# Shaping a nanobody against an Acinetobacter BLUF protein

The target, a BLUF domain-containing protein from Acinetobacter: MMFQLCYVSTSASSENEILMDLRDILGEARDFNVQHDITGVLYFADKYFFQCLEGDEDAIKILYEKLKNDKRHYELRNFQPKTIQTAHFSKWAMKYVNRSGDVHDYFKSLGLDGFQPYELKDEEIDHFLVKLYELNADQV

The starting binder, a 114-residue nanobody: QVQLVESGGGLVQAGGSLRLSCAASGSIFRNSDVGWYRQAPGKQRELVAAIDSEGSAQYADSVKGRFTLSRDNAKNTVYLQMNSLKPEDTAVYYCNVISADDYWGQGTQVTVSS

Folding the sequences together gives this model.
């Protein structure tokens, strides 16, 4: 049994500067997550982050408190935490997904104008995670 | 594993120019945000320029106005045009996908003489 926490937030960096911050953000997230057996996904578009974290409940709660204090984003709003049987993103300490037309289309199918993660409902999260899992991660 | 290969480094006089290339294998390049990093002896590697999959580029303050990053998706290549080079730009330059783990190629040496 694993804990799953999804949340949205707004980047404190401008759209013109966020790429310069992303390497540090991902590196720090991956380092912490490896140490604590956390896995997950990060999606960024239109100044908004969406993140899913999967693993031990206590470890994720500690991480989420650190994320609340990270000044590189603000207005964090979490969705209903869940207990899950298997991780969706077990292959990655943090999968990063670039802006994607498929995500844009998914939100349009929900009646939203593109990526508007603050408007997601709890019942829409599982399908969104499947979309994020299916998208090709950047592989180098 | 996609390979990124850096090239185009060399010795140049201060005020000169170089164009670095970052060539990638496969179609995954078109969906990647790519960064150029540099590491001078005894210093930490720093990100100097990054370009998203749509071609929008961002720069560190130390290189703004002098460096220009572009991409050619047909050739799976990202180019870093470095103008008005200074001795403090001397470093090994690396390209990598922004989202990649700490995995680095050989890089390409840029040496700017006074």
């Amino acid at each position: 049994m694993m804990f799953q926490l999804c949340y949205v937030s707004t980047s404190a960096s401008s759209e013109n500067e966020i790429l310069m911050d992303l390497r540090d953000i991902l590196g720090e997230a991956r380092d912490f997550n490896v140490q604590h057996d956390i896995t997950g996904v990060l999606y960024f578009a239109d100044k908004y982050f969406f993140q899913c974290l999967e693993g031990d409940e206590d470890a994720i709660k500690i991480l989420y408190e650190k994320l609340k204090n990270d000044k590189r984003h603000y207005e964090l709003r979490n969705f209903q935490p869940k207990t899950i049987q298997t991780a969706h993103f077990s292959k990655w300490a943090m999968k990063y997904v670039n802006r994607s037309g498929d995500v844009h289309d998914y939100f349009k199918s929900l009646g939203l104008d593109g990526f508007q993660p603050y408007e997601l409902k709890d019942e829409e999260i599982d399908h969104f995670l499947v979309k994020l899992y299916e998208l090709n991660a950047d592989q180098v | 594993q996609v390979q990124l290969v850096e090239s185009g480094g060399g010795l140049v006089q201060a005020g000169g120019s170089l164009r670095l290339s970052c060539a990638a294998s496969g179609s995954i390049f078109r969906n990647s945000d790519v960064g150029w990093y540099r590491q001078a002896p005894g210093k930490q590697r720093e990100l100097v320029a990054a370009i998203d999959s749509e071609g929008s580029a961002q720069y560190a303050d130390s290189v703004k106005g002098r460096f220009t990053l572009s991409r050619d998706n047909a050739k799976n290549t990202v180019y870093l045009q470095m103008n008005s080079l200074k001795p403090e730009d001397t470093a090994v330059y690396y390209c990598n996908v922004i989202s990649a783990d700490d995995y680095w190629g050989q890089g390409t040496q840029v040496t700017v003489s006074s």

Numbering runs sequentially along each chain, not by an antibody scheme. The site joins a helical stretch of the target, carrying Leu19, Met20, Arg23 and Arg30, with loops around Glu15, Tyr96 and the C-terminus. The binder's CDR2 loop meets the start of the helix, while CDR3 lies against the two arginines.

Every structure and outcome here is computed, with no experimental confirmation. Each round makes substitutions in the template, the best design so far.

## CDR2 and neighboring CDR1

Round 1: Does E54D leave binding unchanged?

Prediction: Yes, about unchanged. The binder's Glu54 has no steady partner, whereas the shorter Asp54 forms a salt bridge with target Arg99. Elsewhere, binder Val2 loses contact with target Val140. The substitution is not kept.

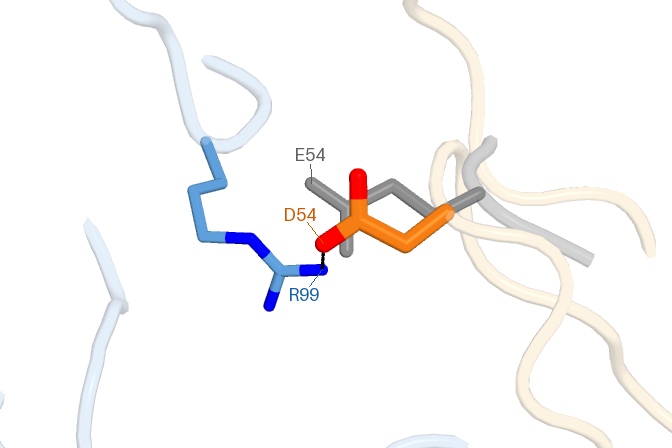
E54D beside target Arg99, with the old side chain gray, the new one orange and target residues blue. Each close-up shows one of several predicted models, with close polar atoms joined by dashes; the text goes by what most predictions agree on, which may be fewer bonds.

Round 2: Does Q58I weaken binding?

Prediction: Yes, it does. The binder's Gln58 hydrogen-bonds to the target backbone at Glu15, Asn16, Leu19 and Met20. An isoleucine side chain cannot make such bonds, which may be why this variant has no reliable placement. The template stays.

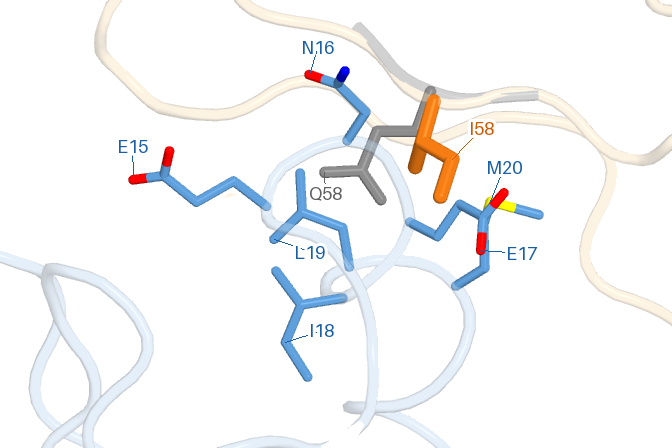
Q58I laid onto the earlier pose, beside target Glu15 through Met20.

Round 3: Is binding preserved in the S32Y/I51V variant?

Prediction: Yes, essentially preserved. In CDR1, Ser32 only grazes the target, while Tyr32 rests against target Asn136 and hydrogen-bonds to Asp138. Binder position 51 remains peripheral. The binder's Val2 and Ile98 each lose a contact, possibly offsetting the gain, and neither substitution is kept.

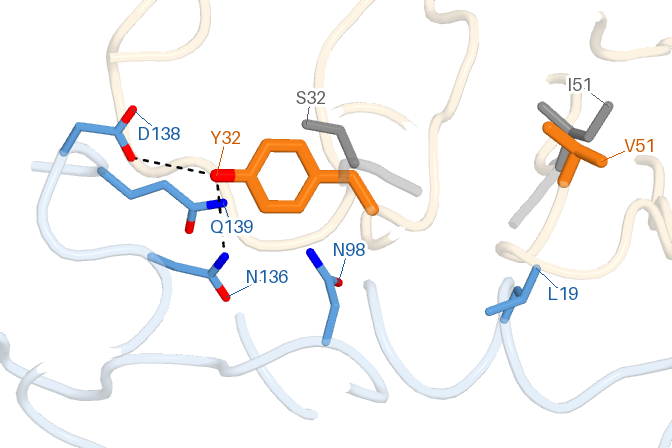
S32Y/I51V with target Leu19, Asn136 and Asp138.

## Between CDR2 and CDR3

Round 4: Is the interaction likely to be reinforced by D52N/A100F?

Prediction: No, likely undermined. The binder's Asp52 just brushes target Leu19, and the backbone of its Ala100 bonds to target Arg23 and Arg30. A phenyl ring might crowd those bonds, but the variant's pose is uncertain and the lost CDR2 charge could also matter. Both are dropped.

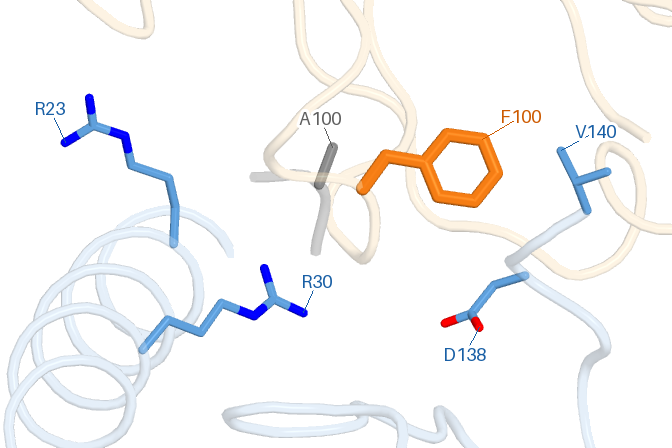
A100F with target Arg23, Arg30, Asp138 and Val140.

Round 5: Could V97E/D102W boost affinity?

Prediction: No, it likely reduces binding. In CDR3, Val97 sits against target Asp138, and Asp102 has no steady partner. Glu97 could repel that target aspartate, while Trp102 trades a charge for bulk. With no dependable pose, either could be responsible, and the template stands.

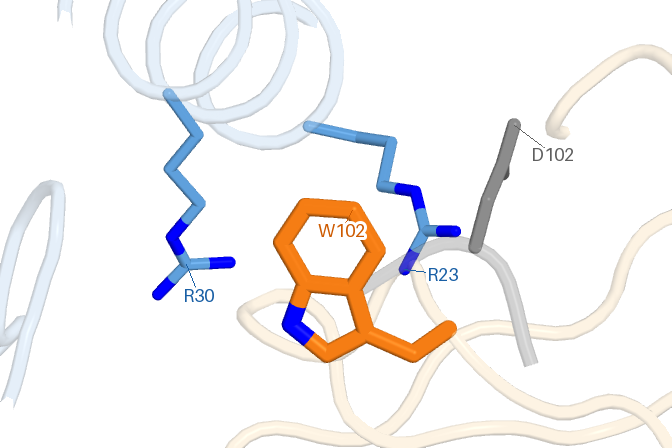
D102W laid onto the earlier pose, with target Arg23 and Arg30.

Round 6: Does A50L/D101E leave binding unchanged?

Prediction: No, binding goes down. The binder's Ala50 touches target Leu19, and its Asp101 forms a salt bridge with target Arg30. Both replacements keep the chemistry but add length, so fit may be the problem. The variant cannot be placed with confidence and is set aside.

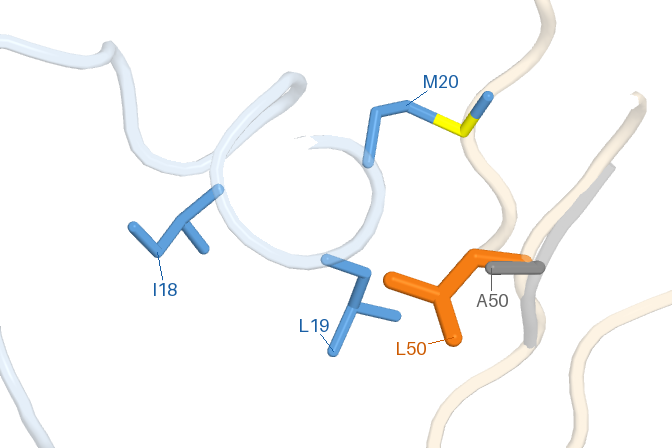
A50L laid onto the earlier pose, with target Ile18, Leu19 and Met20.

Round 7: Does I51V alone weaken binding?

Prediction: No, binding looks unaffected. Either side chain at this CDR2 position only skims target Leu19, so trimming one carbon appears to matter little. The template keeps Ile51.

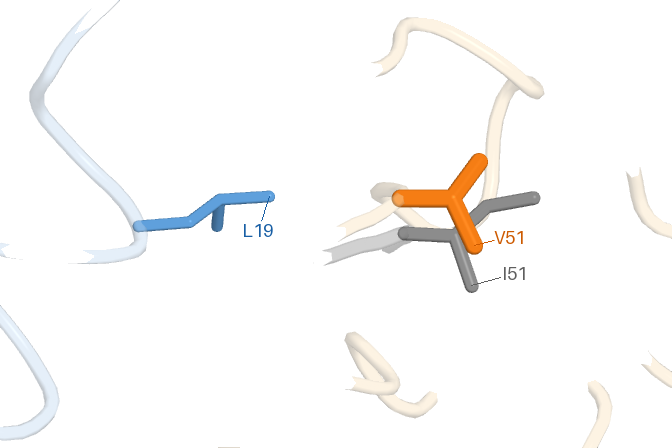
I51V beside target Leu19.

Round 8: Is binding preserved in the Q58D/A100V variant?

Prediction: No, it's reduced. Unlike the binder's Gln58, aspartate has no side-chain donor for the target backbone, and it brings negative charge near target Glu15 and Glu17. Val100 adds branching where CDR3 meets the arginines. Either could explain the uncertain pose, and neither is kept.

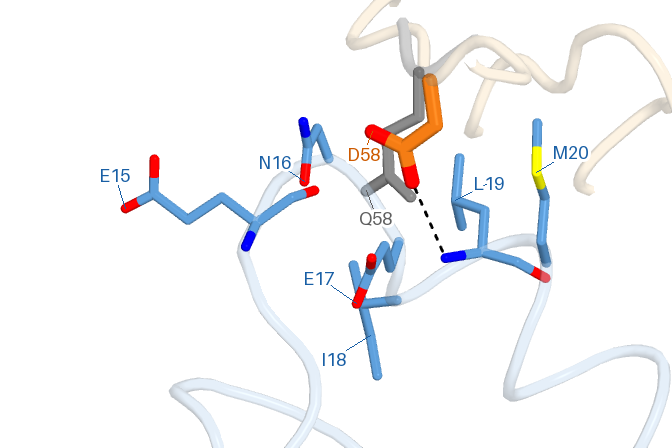
Q58D with target Glu15 through Met20.

Round 9: Is the interaction likely to be reinforced by Q58N/D101H?

Prediction: Yes, and by a large margin. The binder's Asn58 keeps an amide on a shorter arm, now bonding to the target backbone at Glu15, Ile18 and Leu19. Its His101 rests against target Arg30 in place of the salt bridge. Binder Leu47 also gains contact with target Arg23, and binder Asp52 with target Leu19.

The shorter amide may seat CDR2 more snugly, but neither substitution is tested alone. The pair becomes the template.

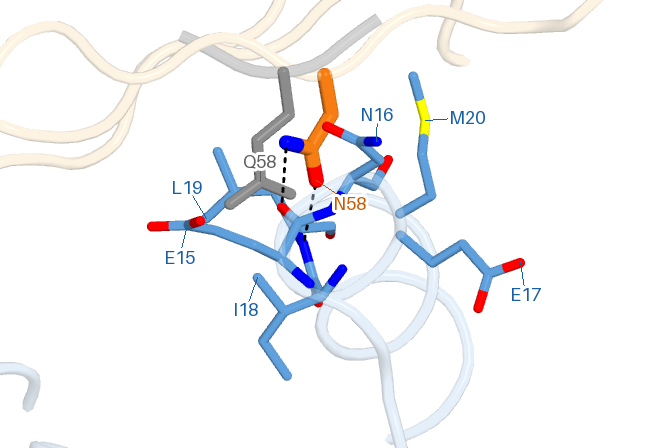
Q58N with target Glu15 through Met20.

## Along the target helix

Round 10: Could I98F boost affinity?

Prediction: No, binding likely stays level. In CDR3, Ile98 contacts target Leu19 and Leu22, whereas Phe98 meets target Arg23, Leu26 and Tyr96. The binder shifts: its Ala100 gains a backbone bond with target Tyr96, but its Asp33, Tyr37 and Ala50 lose contacts. The trade appears even, and Ile98 stays.

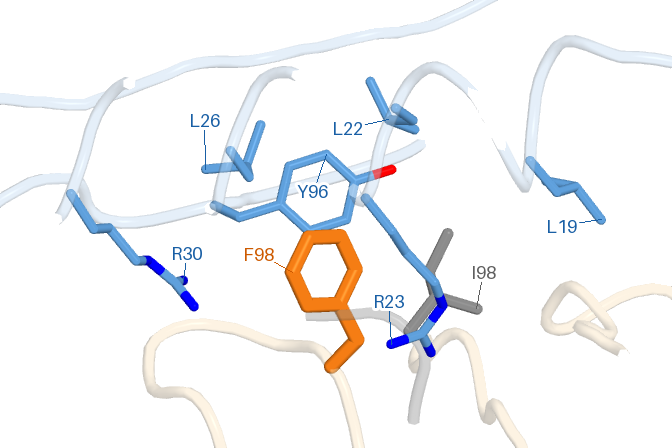
I98F with target Leu19, Leu22, Arg23, Leu26 and Tyr96.

Round 11: Does S99V leave binding unchanged?

Prediction: No, binding drops sharply. The binder's Ser99 lies against target Tyr96 and bonds through its backbone to target Arg30. Branched valine may not fit there, though the variant gives no trustworthy pose to check. It is discarded.

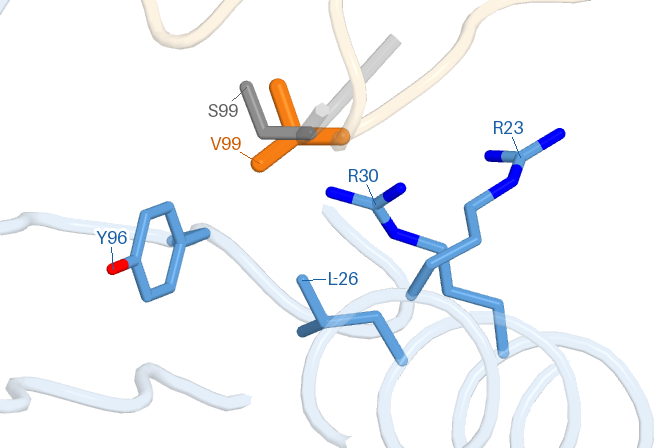
S99V with target Arg23, Leu26, Arg30 and Tyr96.

Round 12: Does N58H/Y59L weaken binding?

Prediction: Yes, severely. A histidine ring may be unable to reproduce the bonds from binder Asn58 to the target backbone. Binder Tyr59 hardly reaches target Met20, but could help support CDR2. The pose is unresolved, and the template is unchanged.

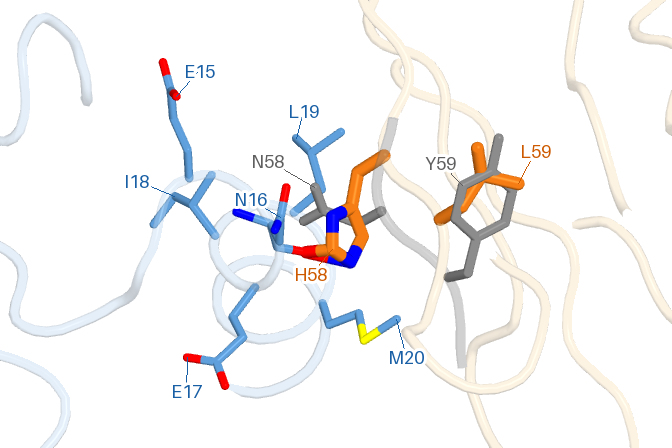
N58H/Y59L with target Glu15 through Met20.

## The arginines and the flanking loops

Round 13: Is binding preserved in the S32A/A100D variant?

Prediction: Preserved and improved. Binder position 32 still only grazes target Asn98, and position 100 keeps its backbone bond to target Arg23. The binder's Tyr37 and His101, however, gain hydrogen bonds to that arginine. An added negative charge may suit this basic patch, although the substituted residues' own contacts don't explain the gain. Both enter the template.

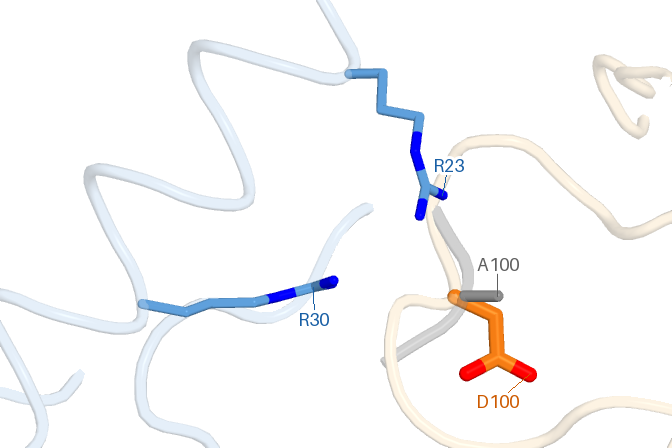
A100D with target Arg23 and Arg30.

Round 14: Is the interaction likely to be reinforced by N58Q/H101E?

Prediction: No, likely undermined, and badly. Gln58 lengthens the binder's amide again. Glu101 replaces a histidine that lies along target Arg23, Leu26 and Gly27 and hydrogen-bonds to Arg30. Disturbing either patch could account for the lack of a credible pose. Neither substitution is kept.

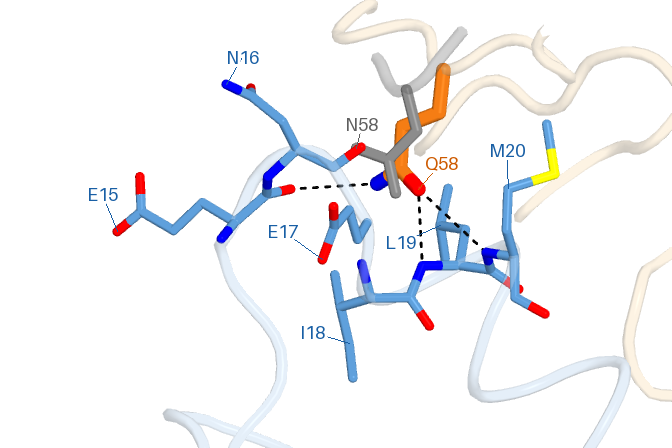
N58Q with target Glu15 through Met20.

Round 15: Could S99A boost affinity?

Prediction: Yes, it likely boosts binding. The binder's Ala99 keeps serine's backbone bond to target Arg30, adds a backbone-to-backbone bond with target Tyr96 and touches target Ala137. In CDR1, Asp33 leaves target Leu19 and gains backbone bonds to target Arg23 and Asn98.

Since valine fares so poorly here, small size probably matters more than hydrophobicity. Ala99 joins the template.

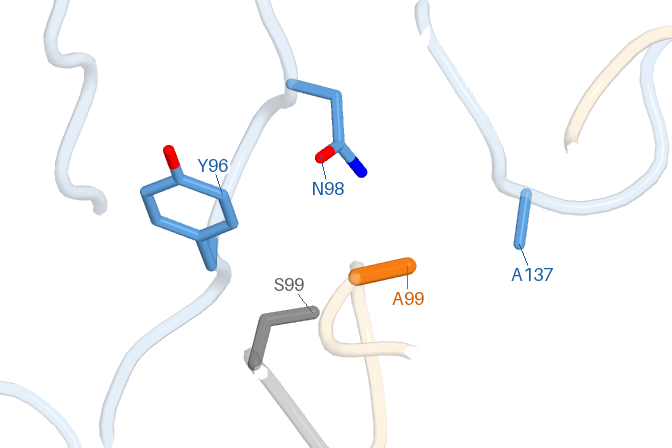
S99A with target Tyr96, Asn98 and Ala137, the old binder laid onto the new pose.

Round 16: Does A99S/H101D leave binding unchanged?

Prediction: No, binding goes down. The binder's His101 is by now only lightly engaged, and Asp101 forms salt bridges with target Arg23 and Arg30. But binder Ser99 loses the backbone bond to target Tyr96, and the recent CDR1 gains disappear. The salt bridges apparently do not compensate, so the template holds.

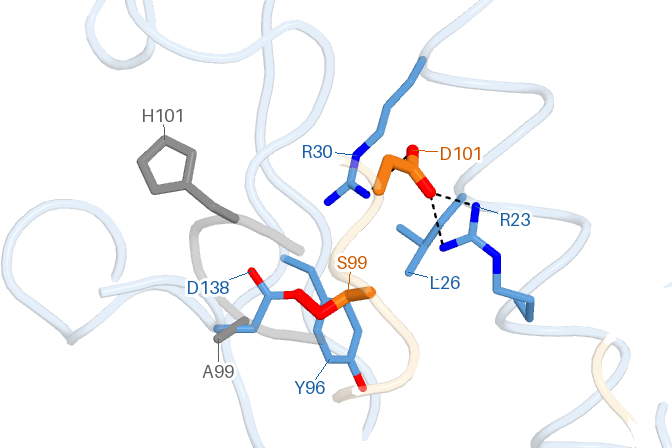
A99S/H101D with target Arg23, Arg30 and Tyr96, the old binder laid onto the new pose.

## The whole interface

The best design carries S32A/Q58N/S99A/A100D/D101H. It is predicted to bind far better than the start, with a confidently modelled interface.

Its sequence: QVQLVESGGGLVQAGGSLRLSCAASGSIFRNADVGWYRQAPGKQRELVAAIDSEGSANYADSVKGRFTLSRDNAKNTVYLQMNSLKPEDTAVYYCNVIADHDYWGQGTQVTVSS

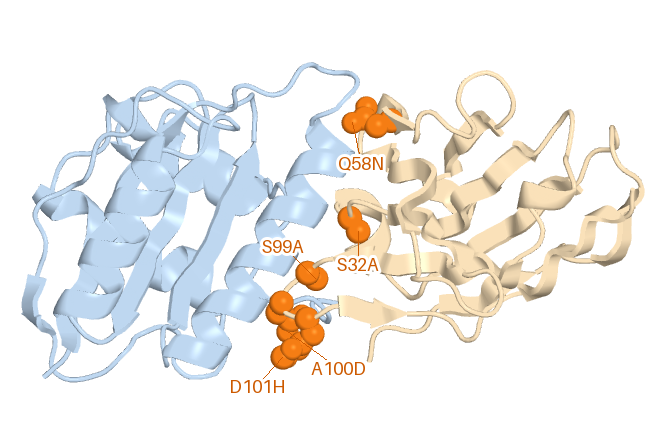
The final complex, target pale blue and binder pale orange, with side chains that differ from the start as orange spheres.

At the start of the target helix, the predictions favor an amide at binder position 58 that can bond to the backbone. The best design uses asparagine, which arrived together with His101. Variants with isoleucine, aspartate or histidine at 58 all fare worse, though only isoleucine is tested alone. Nearby, the binder's Leu47, Ala50 and Asp52 cover target Leu19 and Met20.

In CDR3, they favor a hydrophobic residue at 98 against target Leu26 and Tyr96, followed by a small alanine at 99, with the backbone at 99 and 100 bonding to target Arg30 and Tyr96. Aspartate is compatible with position 100, and the binder's acidic Asp102 and Glu54 pair with target Arg30 and Arg99, respectively.

The predictions argue against valine at binder position 99 and, less firmly because the substitutions come in pairs, against phenylalanine or valine at 100 and glutamate at 101. An extra salt bridge does not by itself promise better predicted binding: this site appears to reward side chains sized to let backbone hydrogen bonds form.